# Tuning a minibinder against MsrB

The target is MsrB from Herminiimonas arsenicoxydans, a peptide methionine sulfoxide reductase that repairs oxidized methionine in proteins. The binding site is made mostly of loops, with some strand residues, and an 86-residue helical minibinder meets it mainly through its second helix.

Target sequence: MTEKVIKTDAEWRAMLDDEEYDVTRHAATEAPFSGRYWDHHEHGIYTCVCCNTPLFASDAKFDSGCGWPSYFTALNPDNVKEKIDRAYGMIRTEVICNVCDAHLGHVFNDGPPPTGLRYCINSASLRFDATPDLNES

Starting binder: QSLFEAMEELGDEMLEAARAEGRIGLVGLIQLHMPWFLQQLEKPNFDKKKVLKVLKKFIKIIKRKKIKGSKKFVRKLRRIYDRIAA

Predicted complex (target, then binder):
């Protein structure tokens, strides 16, 4: 059973900047090519900006050309959930943090092997934890 | 025709053309960008500079993909650009 993180709207607004709050709590989308991770290539783990749940690994990240960070799989499928999104005359699959209900982005079936999936995620919904350099002492 | 209605109609046309040619990656790209534009244009006081910057990039992308009707789509996108900039 996944332990949930529950906060009031006021608590979320106090800890998040305006764009992080709008994206994660009100399902806004950041402008394409504007976020900190769409062209980011460091090794590490992308975590939920709201609750720090690990969501995506750099090993699954690829350049999709879409203007948002893209991943072919989640780090742990139990940490995300999906919801049908019918906005704007389109049918898309919304991706949500399963721990705190943060809106993350959408997933599409046009991705690369092995999954054929493309998780297109707002940078504003993520933080990045770099993998420590194991060759340094 | 409102800016929102013009963009919505054009998005539908581009999706139909991309699907007819089996361009799955382009379908996905259109399905990602069009909702963003529509989300902006439905706001009464949307940020014109931000939308124009993104639209300029999107026009370049559509031009490079060279699907059937791409000249028409680019022309229509540029008209929307000009209407926003006016």
């Amino acid at each position: 059973m996944t332990e949930k993180v529950i906060k009031t709207d006021a608590e979320w607004r106090a800890m998040l900047d305006d764009e992080e709050y709008d994206v994660t709590r009100h399902a806004a989308t950041e402008a394409p090519f504007s976020g900190r991770y769409w062209d980011h290539h460091e090794h590490g783990i992308y975590t939920c900006v709201c609750c720090n749940t690990p969501l995506f690994a750099s090993d699954a990240k690829f350049d999709s050309g879409c203007g948002w960070p893209s991943y072919f799989t989640a780090l742990n499928p139990d940490n995300v959930k999906e919801k049908i999104d019918r906005a704007y005359g389109m049918i898309r699959t919304e991706v949500i943090c399963n721990v705190c209900d943060a809106h993350l982005g959408h997933v599409f079936n046009d991705g690369p092997p092995p999954t054929g999936l493309r998780y297109c995620i707002n940078s504003a919904s993520l933080r990045f934890d770099a993998t420590p350099d194991l060759n340094e002492s | 025709q409102s800016l929102f209605e013009a963009m919505e109609e054009l998005g539908d046309e581009m999706l139909e053309a991309a699907r007819a040619e089996g361009r799955i990656g382009l379908v996905g790209l259109i399905q990602l960008h069009m909702p963003w534009f529509l989300q902006q244009l439905e706001k009464p006081n949307f940020d014109k500079k931000k939308v124009l910057k993104v639209l300029k990039k999107f026009i370049k992308i559509i031009k490079r993909k060279k699907i059937k009707g791409s000249k028409k789509f680019v022309r229509k996108l540029r008209r929307i650009y000009d209407r926003i900039a006016a």

None of these binders has been made or assayed, so every structure and outcome here is computed. Each design makes replacements in the running best, initially the starting binder, and is compared with it.

## 1. Would I regret ordering I24S?

The binder's I24, in helix 2, rests against target D110.

Prediction: Not really; binding is about the same.

Serine only grazes D110, which suggests the original contact adds little. The starting binder stays.

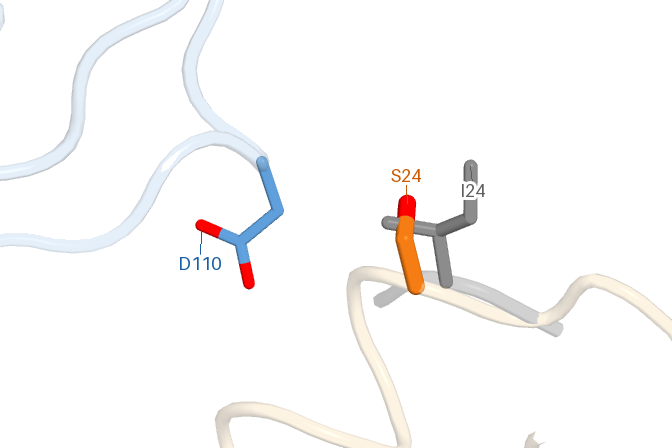
I24S beside target D110, with the old side chain gray, the new one orange and the target's residues blue. In every panel, a dashed line is a polar contact in that particular model; the text follows the consensus of the predictions, so the two can differ.

## 2. Does G28S improve binding to the target?

The binder's G28, in helix 2, only brushes target F108, D110 and R118.

Prediction: Yes, and this becomes the running best.

Serine meets F108 and hydrogen bonds to D110, while binder L29 and Q39 pick up target C66 and A28. A small hydroxyl side chain seems to suit this partly polar spot.

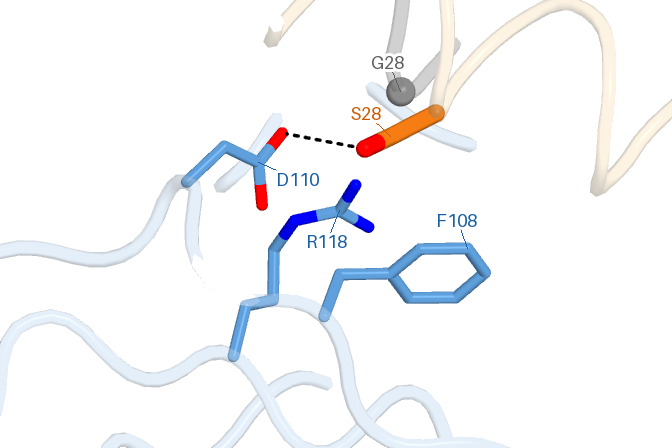
G28S with target F108, D110 and R118.

## 3. Is S28R an upgrade?

The binder's new S28 touches target F108 and hydrogen bonds to D110.

Prediction: No, a major downgrade.

The complex has no reliably modelled arrangement, so its contacts can't be interpreted. Arginine may be too bulky here, or repelled by target R118. Serine stays.

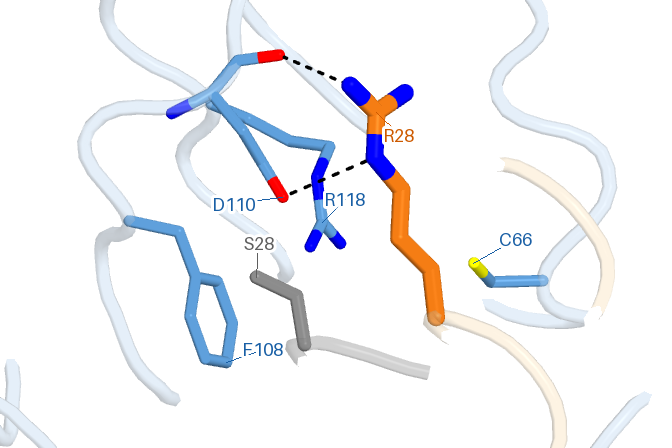
S28R with target C66, F108, D110 and R118.

## 4. Would I regret ordering L15V+H33F?

Binder L15, in helix 1, touches target M90. Binder H33, in helix 2, lies against target P32 and W68 and hydrogen bonds to the backbone of C66.

Prediction: Probably; binding gets worse.

Valine has no stable target contact. Phenylalanine keeps P32 and W68 and adds the target's F33, but cannot make the hydrogen bond. Either replacement could be responsible, and neither is kept.

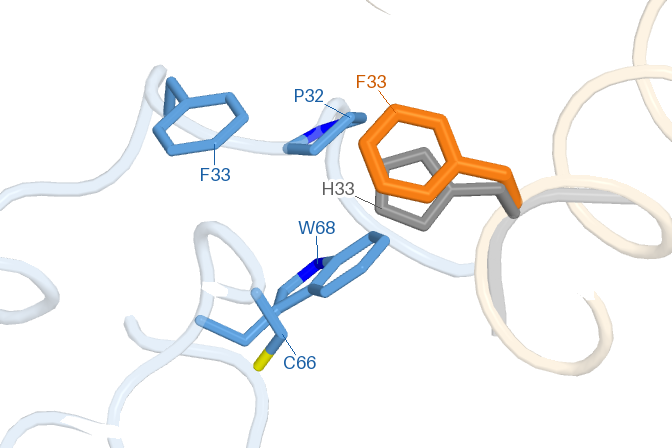
H33F with target P32, F33, C66 and W68.

## 5. Does H33E improve binding to the target?

This time the binder's H33, with its bond to the target's C66 backbone, changes alone.

Prediction: No, it makes binding much worse.

Glutamate still touches target P32 and W68, but the bond disappears. It likely puts a charge in nonpolar surroundings while removing a useful hydrogen bond donor. Histidine stays.

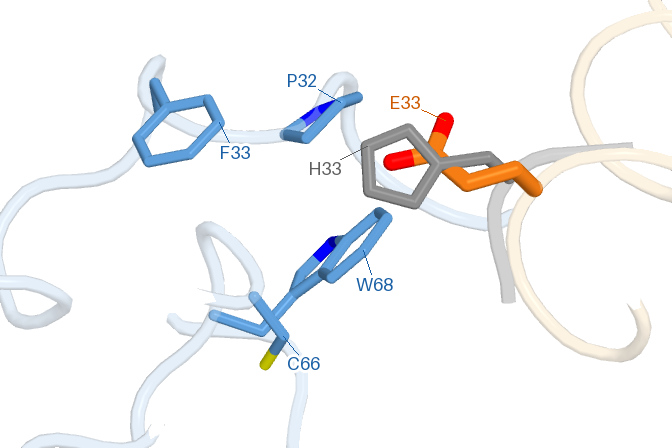
H33E with target P32, F33, C66 and W68.

## 6. Is L38V an upgrade?

The binder's L38, in helix 2, leans on target Y88.

Prediction: No, a downgrade.

Valine still reaches Y88, but binder F4, M34 and Q39 lose target Y88, M90 and A28, respectively. A short side chain that branches near the backbone may unsettle the helix. Leucine stays.

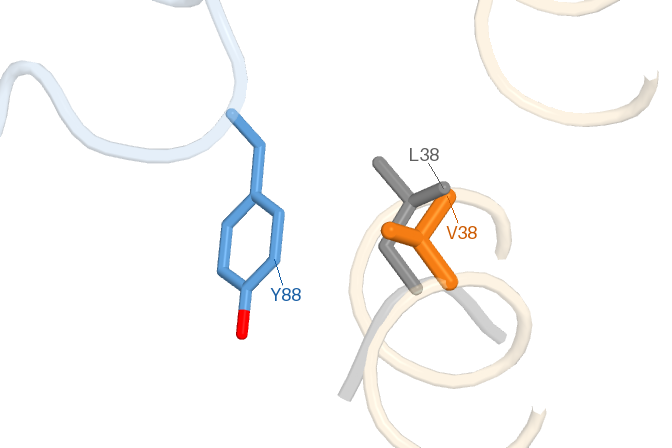
L38V beside target Y88.

## 7. Would I regret ordering I24V+K57Q?

Binder I24 touches target D110, and binder K57, in helix 3, lies against target F33.

Prediction: Probably; binding weakens, so the pair is dropped.

Both new residues keep those partners, though binder F4 loses target Y88. The contacts don't reveal which replacement hurts, or why.

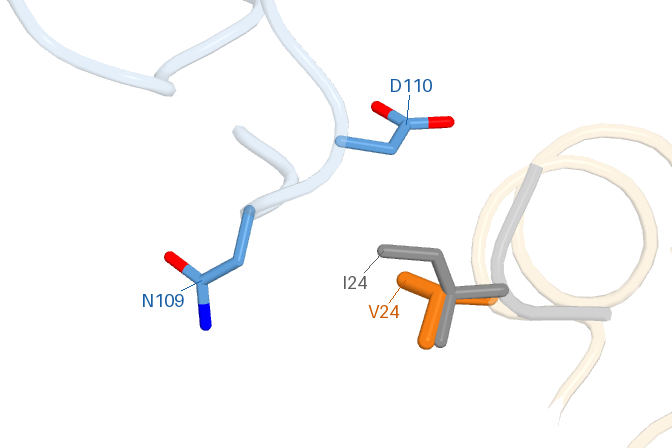
I24V with target N109 and D110.

## 8. Does Q31E improve binding to the target?

The binder's Q31, in helix 2, touches target M90 and R92, with a backbone hydrogen bond to R92.

Prediction: No, it makes binding worse.

Glutamate keeps M90 and the hydrogen bond, but no longer nestles against R92 and forms no salt bridge. Its charge may be costly to bury here, even near an arginine. Glutamine stays.

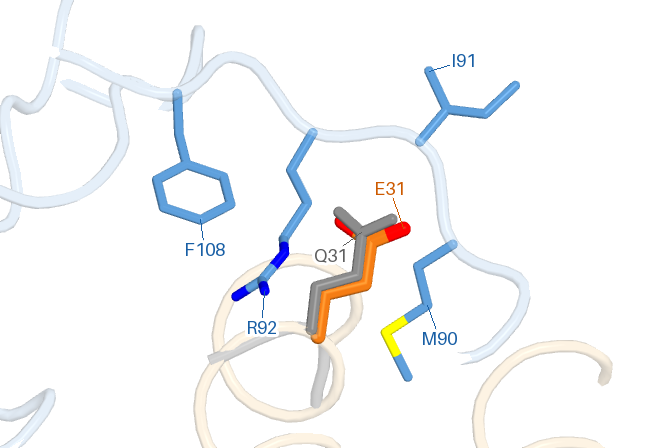
Q31E with target M90, I91, R92 and F108.

## 9. Is G25I+W36Y an upgrade?

In helix 2, binder G25 skims target D110. Binder W36 covers target T29, A31 and P32 and hydrogen bonds to the T29 backbone.

Prediction: No, a downgrade, and neither is kept.

Isoleucine still only skims D110. Tyrosine trades P32 for target E30 and lacks the T29 bond. Despite gains elsewhere, binder H33 loses its bond to target C66, which may matter, but the blame can't be assigned to one replacement.

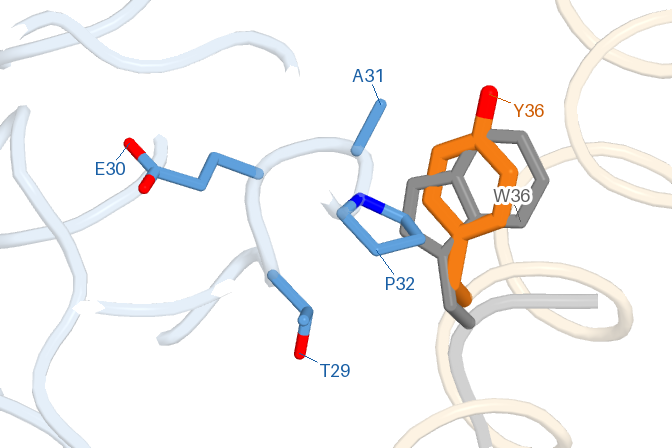
W36Y with target T29, E30, A31 and P32.

## 10. Would I regret ordering L15V alone?

The binder's L15 reaches from helix 1 to target M90.

Prediction: Probably; binding gets worse.

Valine appears too short to hold M90, and binder Q31 slips off target R92, as in design 4. That earlier decline therefore needn't be due to H33F. Leucine stays.

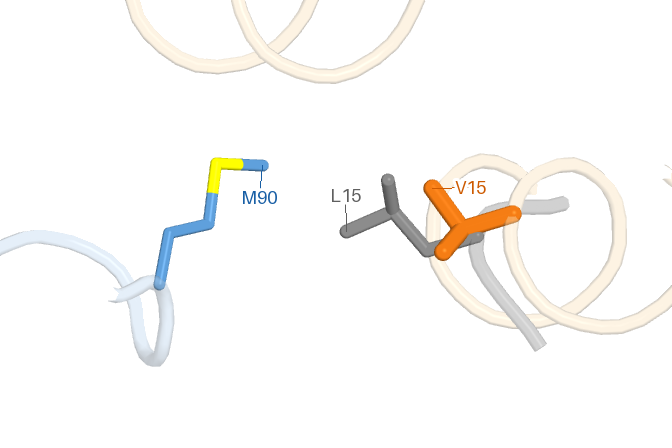
L15V beside target M90.

## 11. Does L32M improve binding to the target?

The binder's L32, in helix 2, sits among target C66, W68, F108 and C120.

Prediction: Yes, by a lot, giving a new running best.

Methionine keeps W68, F108 and C120 and exchanges C66 for target H106. Its long, flexible side chain probably fits this aromatic, sulfur-containing pocket better. The gain comes even though binder L29 loses C66 and binder W36 loses its bond to target T29.

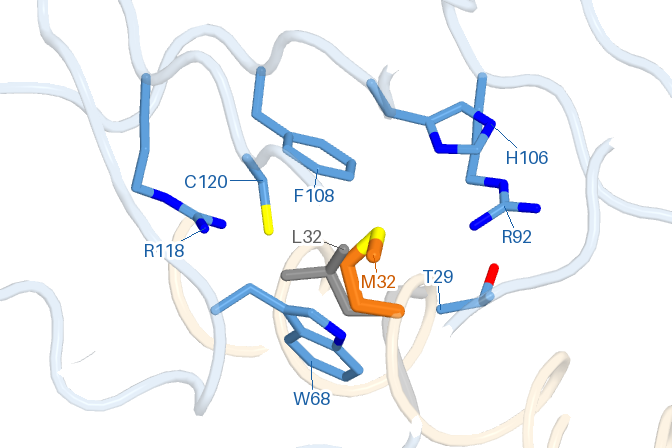
L32M with target T29, W68, R92, H106, F108, R118 and C120.

## 12. Is H33V an upgrade?

The binder's H33 still touches target P32 and W68 and bonds to the C66 backbone.

Prediction: No, a steep downgrade.

Valine retains only W68. As with glutamate, the ring and the hydrogen bond are both gone, suggesting that charge is not the whole problem. Histidine stays.

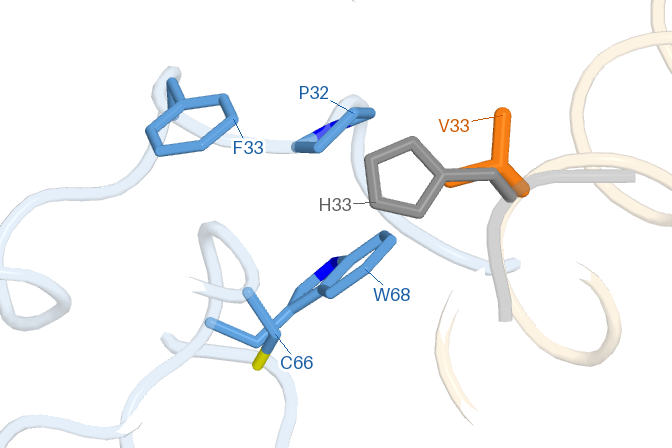
H33V with target P32, F33, C66 and W68.

## 13. Would I regret ordering M34V?

The binder's M34, in helix 2, rests on target M90.

Prediction: No, it improves binding and joins the running best.

Valine keeps M90, and binder W36 regains its bond to the target's T29 backbone. The more compact side chain may let the helix settle better.

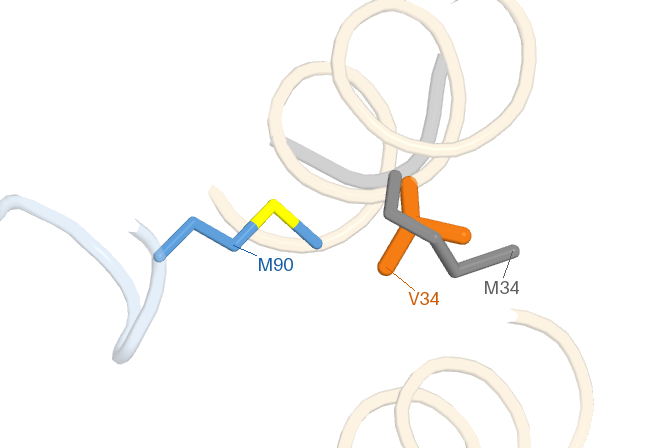
M34V beside target M90.

## 14. Does W36Y alone improve binding to the target?

The binder's W36 again bonds to target T29 and covers T29, A31 and P32.

Prediction: No, it's roughly neutral.

Tyrosine touches target E30 and A31. Binder Q39 gains target Y88 and a bond to the A27 backbone, while binder M32 and H33 lose target H106 and P32. Gains and losses may cancel, and tryptophan stays.

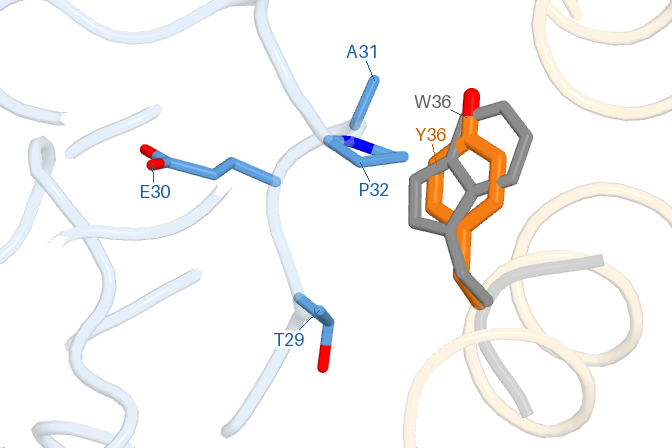
W36Y with target T29, E30, A31 and P32.

## 15. Is W36Y+V54A an upgrade?

Binder W36 and V54, the latter in helix 3, both touch target P32.

Prediction: Yes, an upgrade, and both enter the running best.

Tyrosine now spans target T29 through P32, alanine keeps P32, and binder K50 reaches target A31. Binder Q39 repeats its gains from design 14, this time without the losses at binder M32 and H33. Alanine may make room for the target loop, but V54A is never tried alone, so it might need the tyrosine.

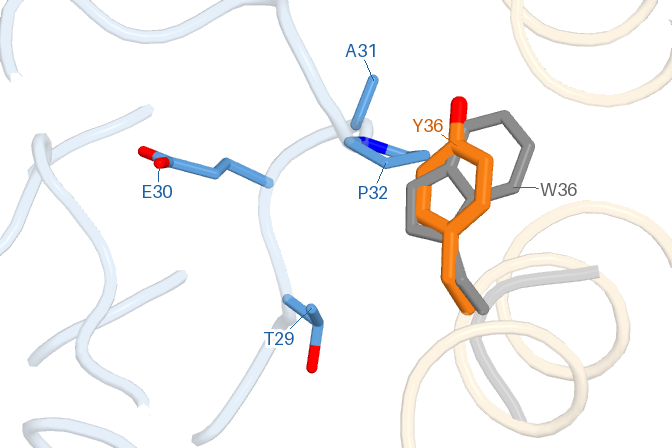
W36Y with target T29, E30, A31 and P32.

## 16. Would I regret ordering S28G+L38M?

Binder S28 now touches target F108 without the D110 bond, and binder L38 leans on target Y88.

Prediction: Not really; binding is essentially unchanged.

Glycine makes only glancing contacts, methionine keeps Y88, and binder Q31 picks up F108. Serine may matter less by now, or the replacements may offset each other. Neither is kept.

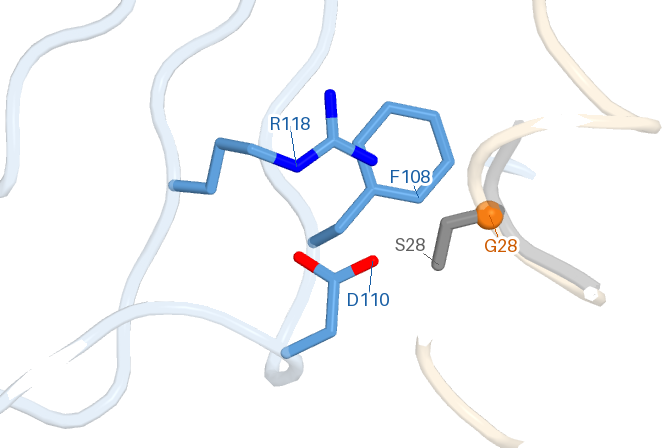
S28G with target F108, D110 and R118.

## 17. Does L38Q improve binding to the target?

The binder's L38, against target Y88, changes alone.

Prediction: No, it's roughly neutral, so leucine stays.

Glutamine also lies against Y88. Set beside valine's decline, this suggests that length or helix compatibility counts for more here than hydrophobicity.

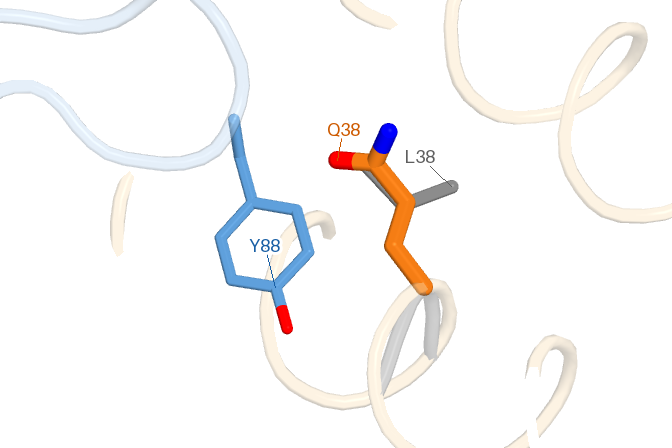
L38Q beside target Y88.

## What this target wants from a binder

The best design overall is design 15, carrying G28S+L32M+M34V+W36Y+V54A. It has a confidently modelled interface and is predicted to bind much better than the starting binder.

Final binder: QSLFEAMEELGDEMLEAARAEGRIGLVSLIQMHVPYFLQQLEKPNFDKKKVLKALKKFIKIIKRKKIKGSKKFVRKLRRIYDRIAA

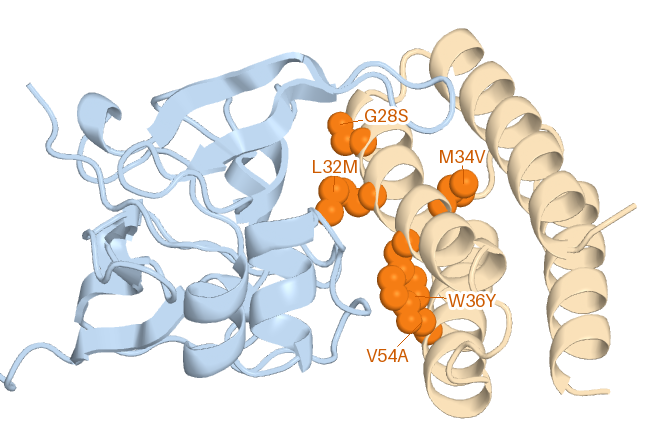
The final complex, with the target pale blue, the binder pale orange and side chains that differ from the start as orange spheres.

The predictions favor an interface anchored by two neighbors in helix 2: methionine at binder position 32, among target W68, H106, F108 and C120, and histidine at 33, bonding to the target's C66 backbone.

Around target M90 and Y88, they favor leucine's reach at binder position 15, neutral glutamine at 31, compact valine at 34 and something longer than valine at 38. Along the target's T29 to P32 loop, they favor tyrosine at binder position 36 paired with alanine at 54. Binder position 28 suits a small residue such as serine, while 24 appears forgiving.

The largest predicted penalties come from arginine at binder position 28 and glutamate or valine at 33. Glutamate at 31 and valine at 15 or 38 are also worth avoiding.